Client: The target is a DUF2493 domain-containing protein from Synechococcales, possibly just one domain of it: MIVTSGGRDLAWKPAVVEAAIKEAAGGQAVLQLLHGGARGADSLVDRAARRLGWPVVAVSAEWDRYRQAAGPIRNRKMLEAAVMAAAAVEGDVLVLGFPGGAGTRDCLRYAQLLRRSGKSVRVERLH

The starting design is a 63-residue minibinder: SDEKRRRRIQEIIRILKKIEEFLQRMIEELKKNGSEDTEEAMEIFEMFLEVVEIAMEILKRLM

A model of the two together, with the target as the first chain:
Amino acid sequence: MIVTSGGRDLAWKPAVVEAAIKEAAGGQAVLQLLHGGARGADSLVDRAARRLGWPVVAVSAEWDRYRQAAGPIRNRKMLEAAVMAAAAVEGDVLVLGFPGGAGTRDCLRYAQLLRRSGKSVRVERLH
Amino acid sequence: SDEKRRRRIQEIIRILKKIEEFLQRMIEELKKNGSEDTEEAMEIFEMFLEVVEIAMEILKRLM
């Protein structure tokens, strides 16, 4: 499984984003790609994954409920759910970070905590 | 095999559904007994409930 995070202002060309996620998969079957459903990196990744024929799940933040904490809370739920589902199918989680701000850094920090705790998680940053 | 994998996923989804039902009951009970301590516990249960629901959605799409 792949989980992506990145900035709401990411302006990479669509073809560059598509090539990046395809290379990160490394020819392995992608069971699903999960993203945060926001603008920028999330929208670019959603389009790219659909063009590659990959199943896509968007996990949107609950801004009405959590306000400014909605993004970090969503990231934790998304990562925990991906790890839980991957374990059920004996699969791995690749967390793929696009350039972004504090929310992206928080997402990748939590992914590293999961990896260090012994979960089947890998973390890769894109530049 | 694909059939064995599908049966395992179905079994796991059934277990997660029972956990979902348990968490929903616990949240309901905490609402009835409202106190300062129950608010934090309710937030923890609601967080886990949402994780379970997302995990079930992921698994259902793999079948």
């Amino acid at each position: 499984m792949i989980v992506t995070s990145g900035g709401r202002d990411l302006a990479w060309k669509p073809a560059v984003v598509e090539a990046a996620i395809k290379e990160a998969a490394g020819g392995q079957a992608v069971l699903q790609l999960l993203h945060g459903g926001a603008r920028g990196a999330d929208s670019l990744v959603d389009r790219a994954a659909r063009r590659l024929g990959w199943p896509v799940v968007a996990v949107s933040a609950e801004w009405d409920r959590y306000r400014q904490a909605a993004g970090p809370i969503r990231n934790r739920k998304m990562l925990e759910a991906a790890v839980m589902a991957a374990a059920a199918v004996e699969g791995d989680v690749l967390v793929l970070g696009f350039p972004g701000g504090a929310g992206t850094r928080d997402c990748l920090r939590y992914a590293q905590l999961l990896r260090r705790s012994g979960k089947s998680v890998r973390v890769e940053r894109l530049h | 095999s694909d059939e064995k994998r599908r049966r395992r996923i179905q079994e796991i989804i059934r277990i997660l559904k029972k956990i979902e039902e348990f968490l929903q009951r616990m949240i309901e009970e905490l609402k009835k007994n409202g106190s300062e301590d129950t608010e934090e516990a309710m937030e923890i249960f609601e967080m886990f409930l949402e994780v379970v629901e997302i995990a079930m959605e992921i698994l259902k799409r793999l079948m």

How does it sit?

Consultant: All structures and binding effects here are computed, not measured. The binder's second helix lies along the target's helical stretch from K77 to A88. Binder V51, I54, A55, I58 and L59 cover a largely nonpolar patch around target A81, M84 and A85, while binder E46 and E50 form salt bridges to target R65. The first helix reaches target A88, V89 and E90.

Client: What does M to F at position 47 do?

Consultant: Predicted affinity increases, making this the best design so far. Methionine rests against target I73 and K77; phenylalanine lies against R76, K77 and E80. Its flat ring probably suits the nonpolar stems of those charged side chains.

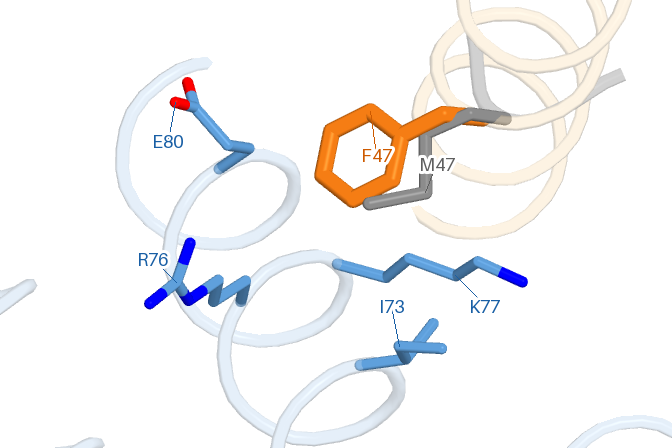
M to F at position 47 beside target I73, R76, K77 and E80, with the old side chain gray, the new one orange and the target blue. The close-ups each come from a single predicted structure, whose polar contacts are dashed; some don't hold up in repeat predictions, and the text doesn't count them.

Client: And R to I at position 8?

Consultant: It is predicted to be neutral, so arginine stays. With F47 in place, this first-helix arginine only grazes target A88, V89 and E90, and isoleucine only grazes A88. There seems little to lose.

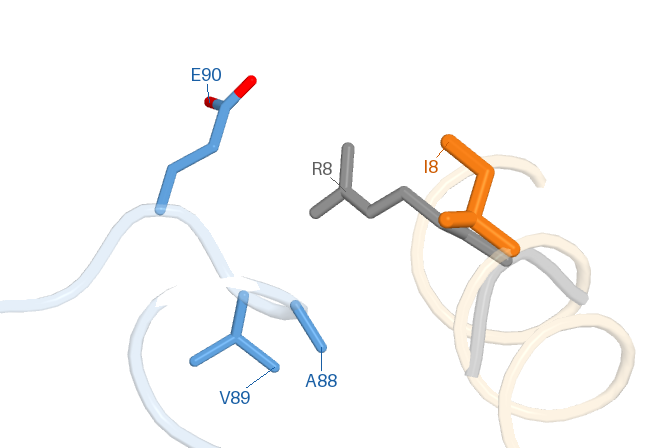
R to I at position 8, with target A88, V89 and E90.

Client: Take E to D at position 46, E to Q at 50, A to W at 55 and L to S at 62.

Consultant: Predicted affinity decreases sharply, with no reliable binding arrangement, and the step is dropped. Binder A55 sits against target A81 and M84, where tryptophan may not fit, and glutamine lacks the charge that pairs binder E50 with target R65 and K77. No mutation can be blamed individually.

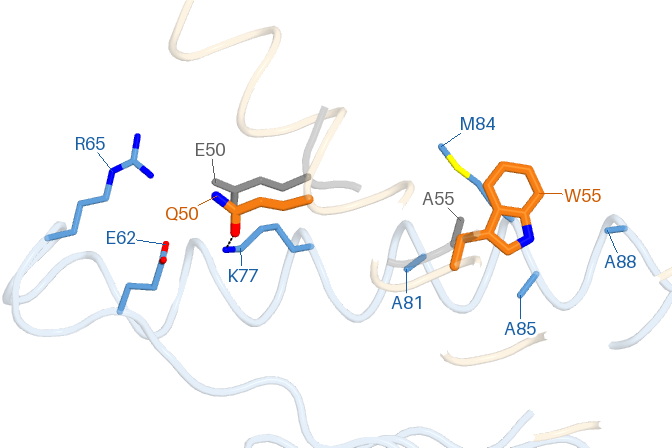
E to Q at position 50 and A to W at 55, with target residues including R65, K77, A81 and M84.

Client: What about R to K at position 8?

Consultant: Predicted affinity is essentially unchanged, and arginine remains. Lysine keeps the charge but makes no lasting target contact. Like isoleucine, it suggests this position contributes little here.

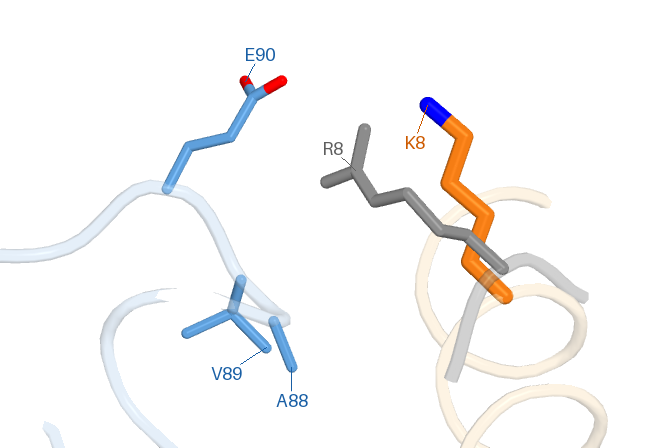
R to K at position 8, with target A88, V89 and E90.

Client: Suppose we combine R to Y at position 8, I to V at 54, A to E at 55 and L to M at 59?

Consultant: That is predicted to be strongly deleterious and is discarded. No dependable placement emerges. Binder I54, A55 and L59 cover target A81, M84, A85 and A88, so burying a glutamate there could be costly, though this step cannot isolate it.

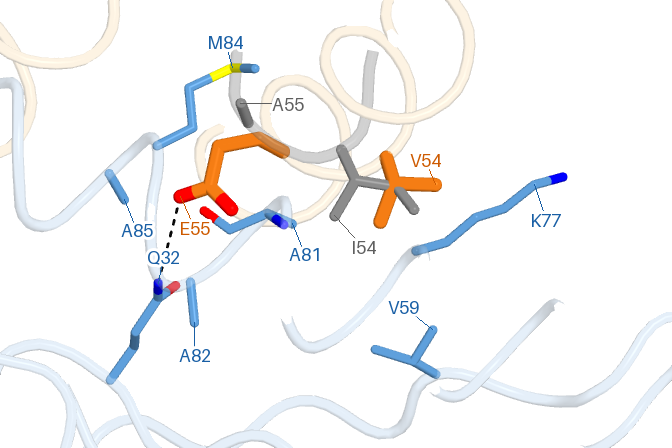
A to E at position 55 and I to V at 54, with target residues including V59, A81 and M84.

Client: How does F to E at position 47 fare?

Consultant: Predicted affinity decreases greatly, so phenylalanine stays. The ring's contacts with target R76, K77 and E80 give way to a faint brush with K77. Despite the positive charges nearby, this site appears to reward nonpolar surface, and target E80 may repel an acid.

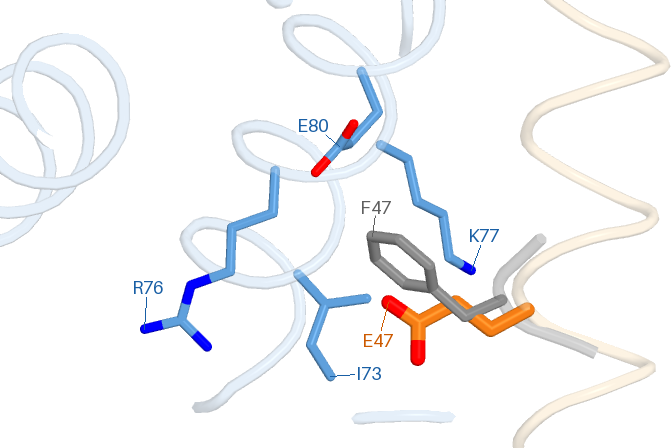
F to E at position 47, with target I73, R76, K77 and E80.

Client: And E to R at position 46?

Consultant: The predicted effect is neutral, and glutamate is retained. A salt bridge to target R65 becomes a meeting of like charges, so that bridge seems dispensable, perhaps because it is exposed to water.

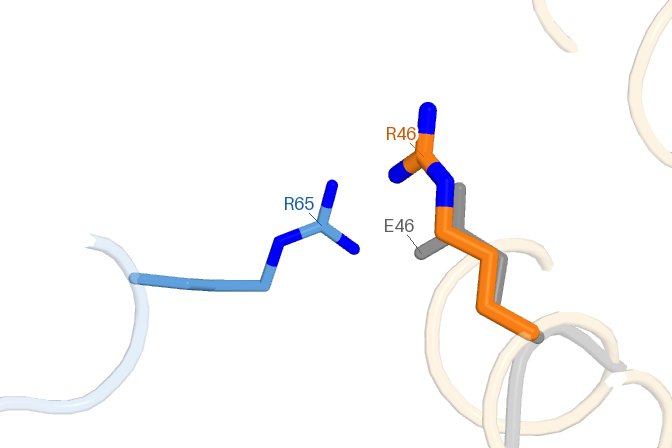
E to R at position 46, with target R65.

Client: Consider Q to K at position 24, K to E at 32, E to K at 36 and R to N at 61.

Consultant: Predicted affinity holds level, and none is adopted. The first three have no persistent target contact before or after. Position 61 trades contact with target V57 for a hydrogen bond to target Q32, while binder I58 loses its backbone hydrogen bond to Q32. These may cancel out.

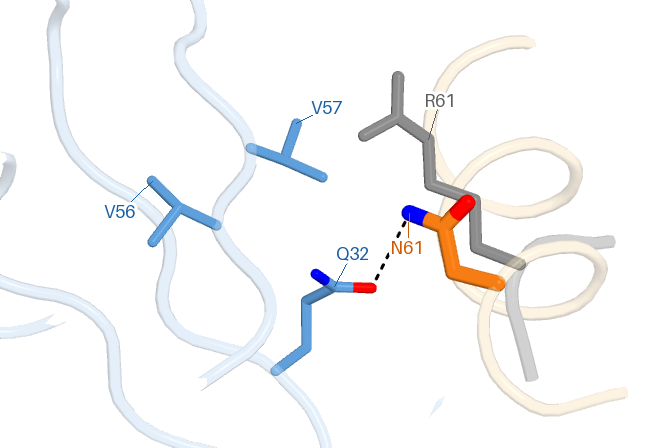
R to N at position 61, with target Q32, V56 and V57.

Client: What of L to Y at position 16, F to Y at 47, L to I at 59 and L to F at 62?

Consultant: The combination is predicted to be deleterious and is set aside. Binder Y47 adds a hydrogen bond to target E80, and binder Y16 settles against target M84. However, binder A55 and I58 lose touch with target A81, and position 62 with Q32. Bulkier side chains may lift the helix off the central patch.

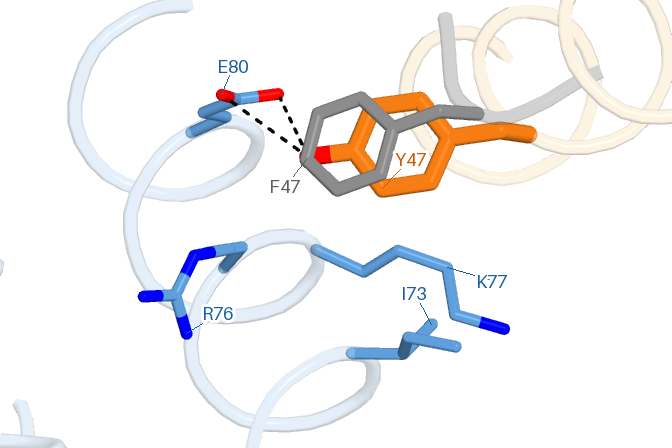
F to Y at position 47, with target I73, R76, K77 and E80.

Client: Now F to A at position 47, E to I at 50, V to F at 51 and L to P at 59?

Consultant: Predicted affinity decreases steeply, with no trustworthy complex, so we keep none. The ring at 47 and the salt-bridging charge at 50 disappear, phenylalanine may crowd target K77, E80 and A81, and proline tends to break helices. Any of these could contribute.

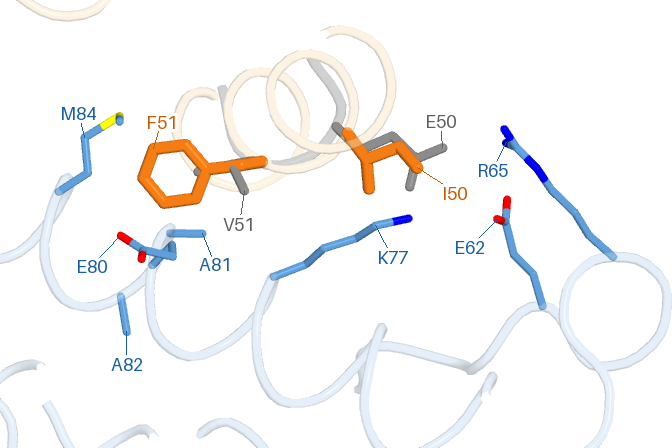
V to F at position 51 and E to I at 50, overlaid on the earlier design's pose, with target residues including R65, K77 and A81.

Client: How about L to E at position 16, V to T at 52, L to Y at 59 and L to N at 62?

Consultant: This is predicted to be highly deleterious and is not kept. The binder sits differently: position 59 leaves target A85 and A88 for L31 and P55, position 62 leaves L31, Q32 and V89, and binder E16 hydrogen-bonds to target Q32. Replacing nonpolar residues with more polar ones plausibly undermines the original fit.

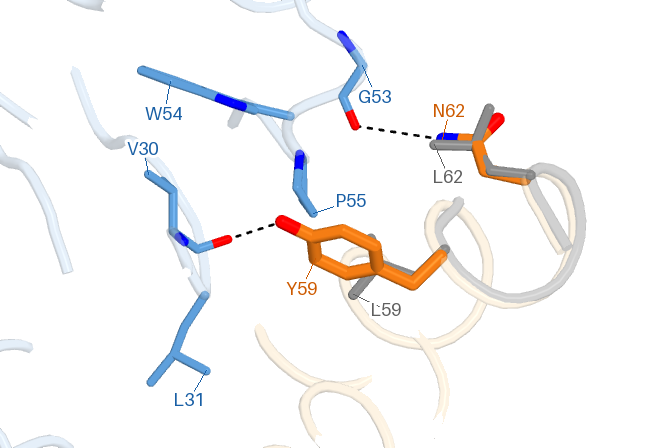
L to Y at position 59 and L to N at 62, with the old binder overlaid on the new pose, near target V30, L31, G53 and P55.

Client: And L to V at position 16 alone?

Consultant: Predicted affinity decreases, so leucine stays. It only skims target M84, which valine doesn't reach, and binder L59 loses contact with target A88. Leucine may help support the binder's helices; its direct contact explains little.

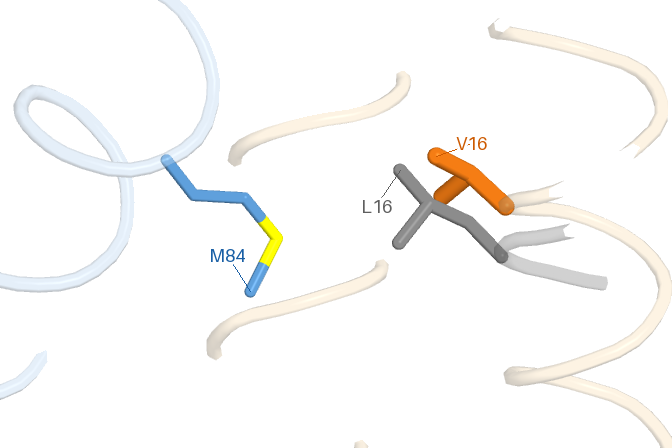
L to V at position 16, with target M84.

Client: What happens with E to Q at position 28, I to L at 54, R to N at 61 and L to M at 62?

Consultant: The step is predicted to be beneficial and becomes the best design so far. Binder L54 extends from target A81 to V59 and K77, binder N61 hydrogen-bonds to target Q32 while touching V57, and binder M62 nestles against target M1 and L31, giving up Q32 and V89. Binder Q28 stays clear of the target. A snugger nonpolar fit may help, but the credit can't be divided, and N61 also appears in a neutral step.

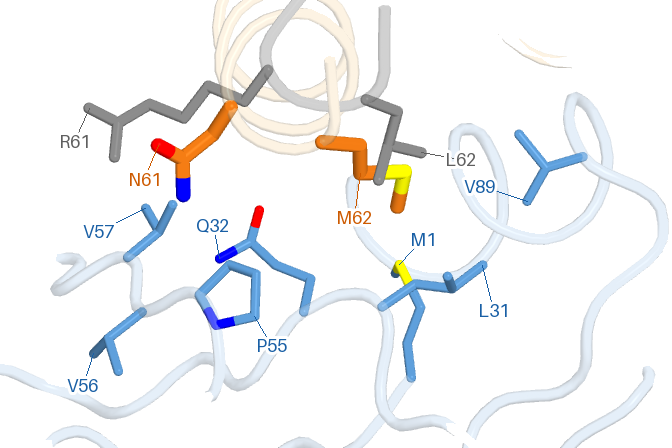
L to M at position 62 and R to N at 61, with target residues including M1, L31, Q32 and V57.

Client: From there, R to K at position 8, E to K at 46, E to Q at 50 and M to W at 62?

Consultant: Predicted affinity decreases, and the step is discarded. Binder W62 spreads onto target Q32, A85, A86 and V89, but binder N61 loses its snug fit against target Q32 and V57. Position 50 forfeits its salt bridges to target R65 and K77, and binder K46 faces R65 with like charge. Those losses may outweigh the added contact.

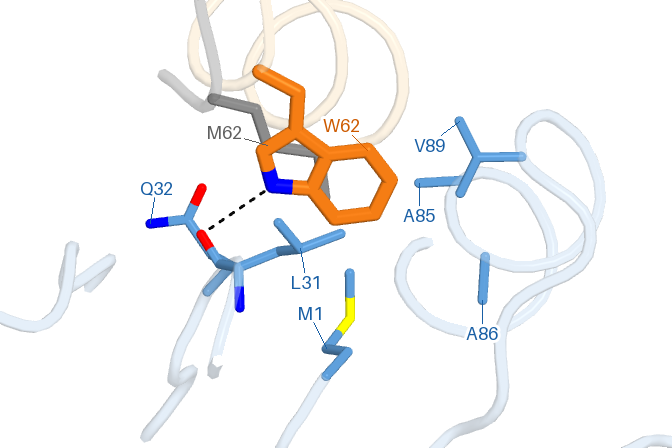
M to W at position 62, with target M1, L31, Q32, A85, A86 and V89.

Client: And R to K at position 6, E to K at 40, E to D at 50 and M to L at 56?

Consultant: These are predicted to be neutral and aren't carried forward. Binder D50 preserves the salt bridges to target R65 and K77, and still sits near the like-charged target E62. The other positions make no sustained target contact.

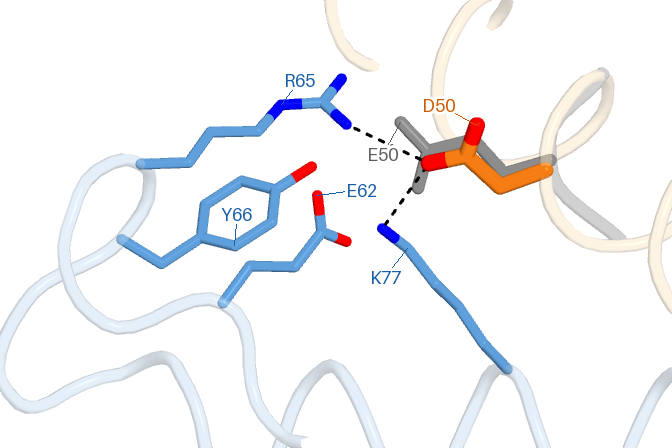
E to D at position 50, with target E62, R65, Y66 and K77.

Client: What about I to A at position 12, Q to K at 24, E to K at 40 and E to D at 50?

Consultant: Predicted affinity increases, and all four are kept. Binder D50 again holds the salt bridges, while binder K24 and K40 remain off the interface. Shrinking position 12 loosens its contact with target A88, yet binder R5 now reaches target L31 and V89, so the first helix may settle closer. Only A12 is absent from earlier neutral steps, which is suggestive but doesn't isolate it.

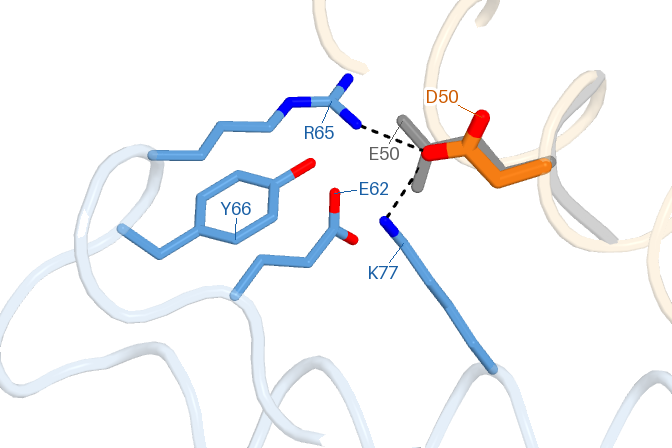
E to D at position 50, with target E62, R65, Y66 and K77.

Client: Which design is best overall?

Consultant: That last one, with a confidently modelled interface and predicted affinity far above the start: SDEKRRRRIQEAIRILKKIEEFLKRMIQELKKNGSEDTEKAMEIFEFFLDVVELAMEILKNMM

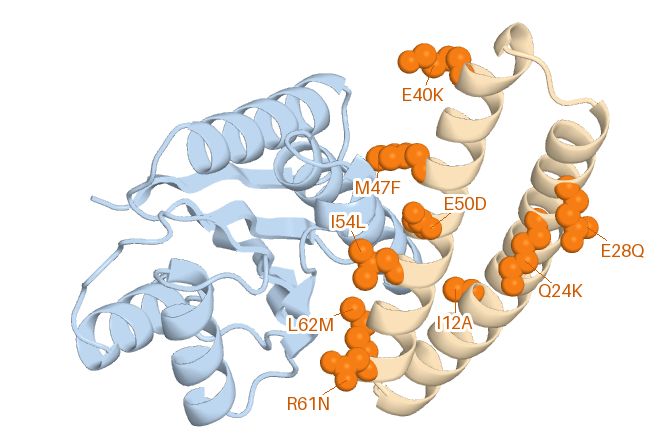
The final complex, with the target pale blue, the binder pale orange and side chains that differ from the start as orange spheres.

Client: So what does this target want?

Consultant: The predictions favor a helix presenting nonpolar side chains to target A81, M84, A85 and A88: binder V51, L54, I58 and L59, with a small A55 among them. The clearest single gain is phenylalanine at 47, against target R76, K77 and E80. Beside it, the best design keeps an acid at 50 for target R65 and K77. At the helix's far end, binder N61 meets target Q32 and binder M62 meets target M1 and L31, though support for these comes only from combined mutations. Charge at 8 and 46 appears to matter little.

The predictions argue against an acid at 47 and valine at 16. More tentatively, they disfavor bulk or charge at 55, proline at 59, small polar residues at 62, and losing the charge at 50.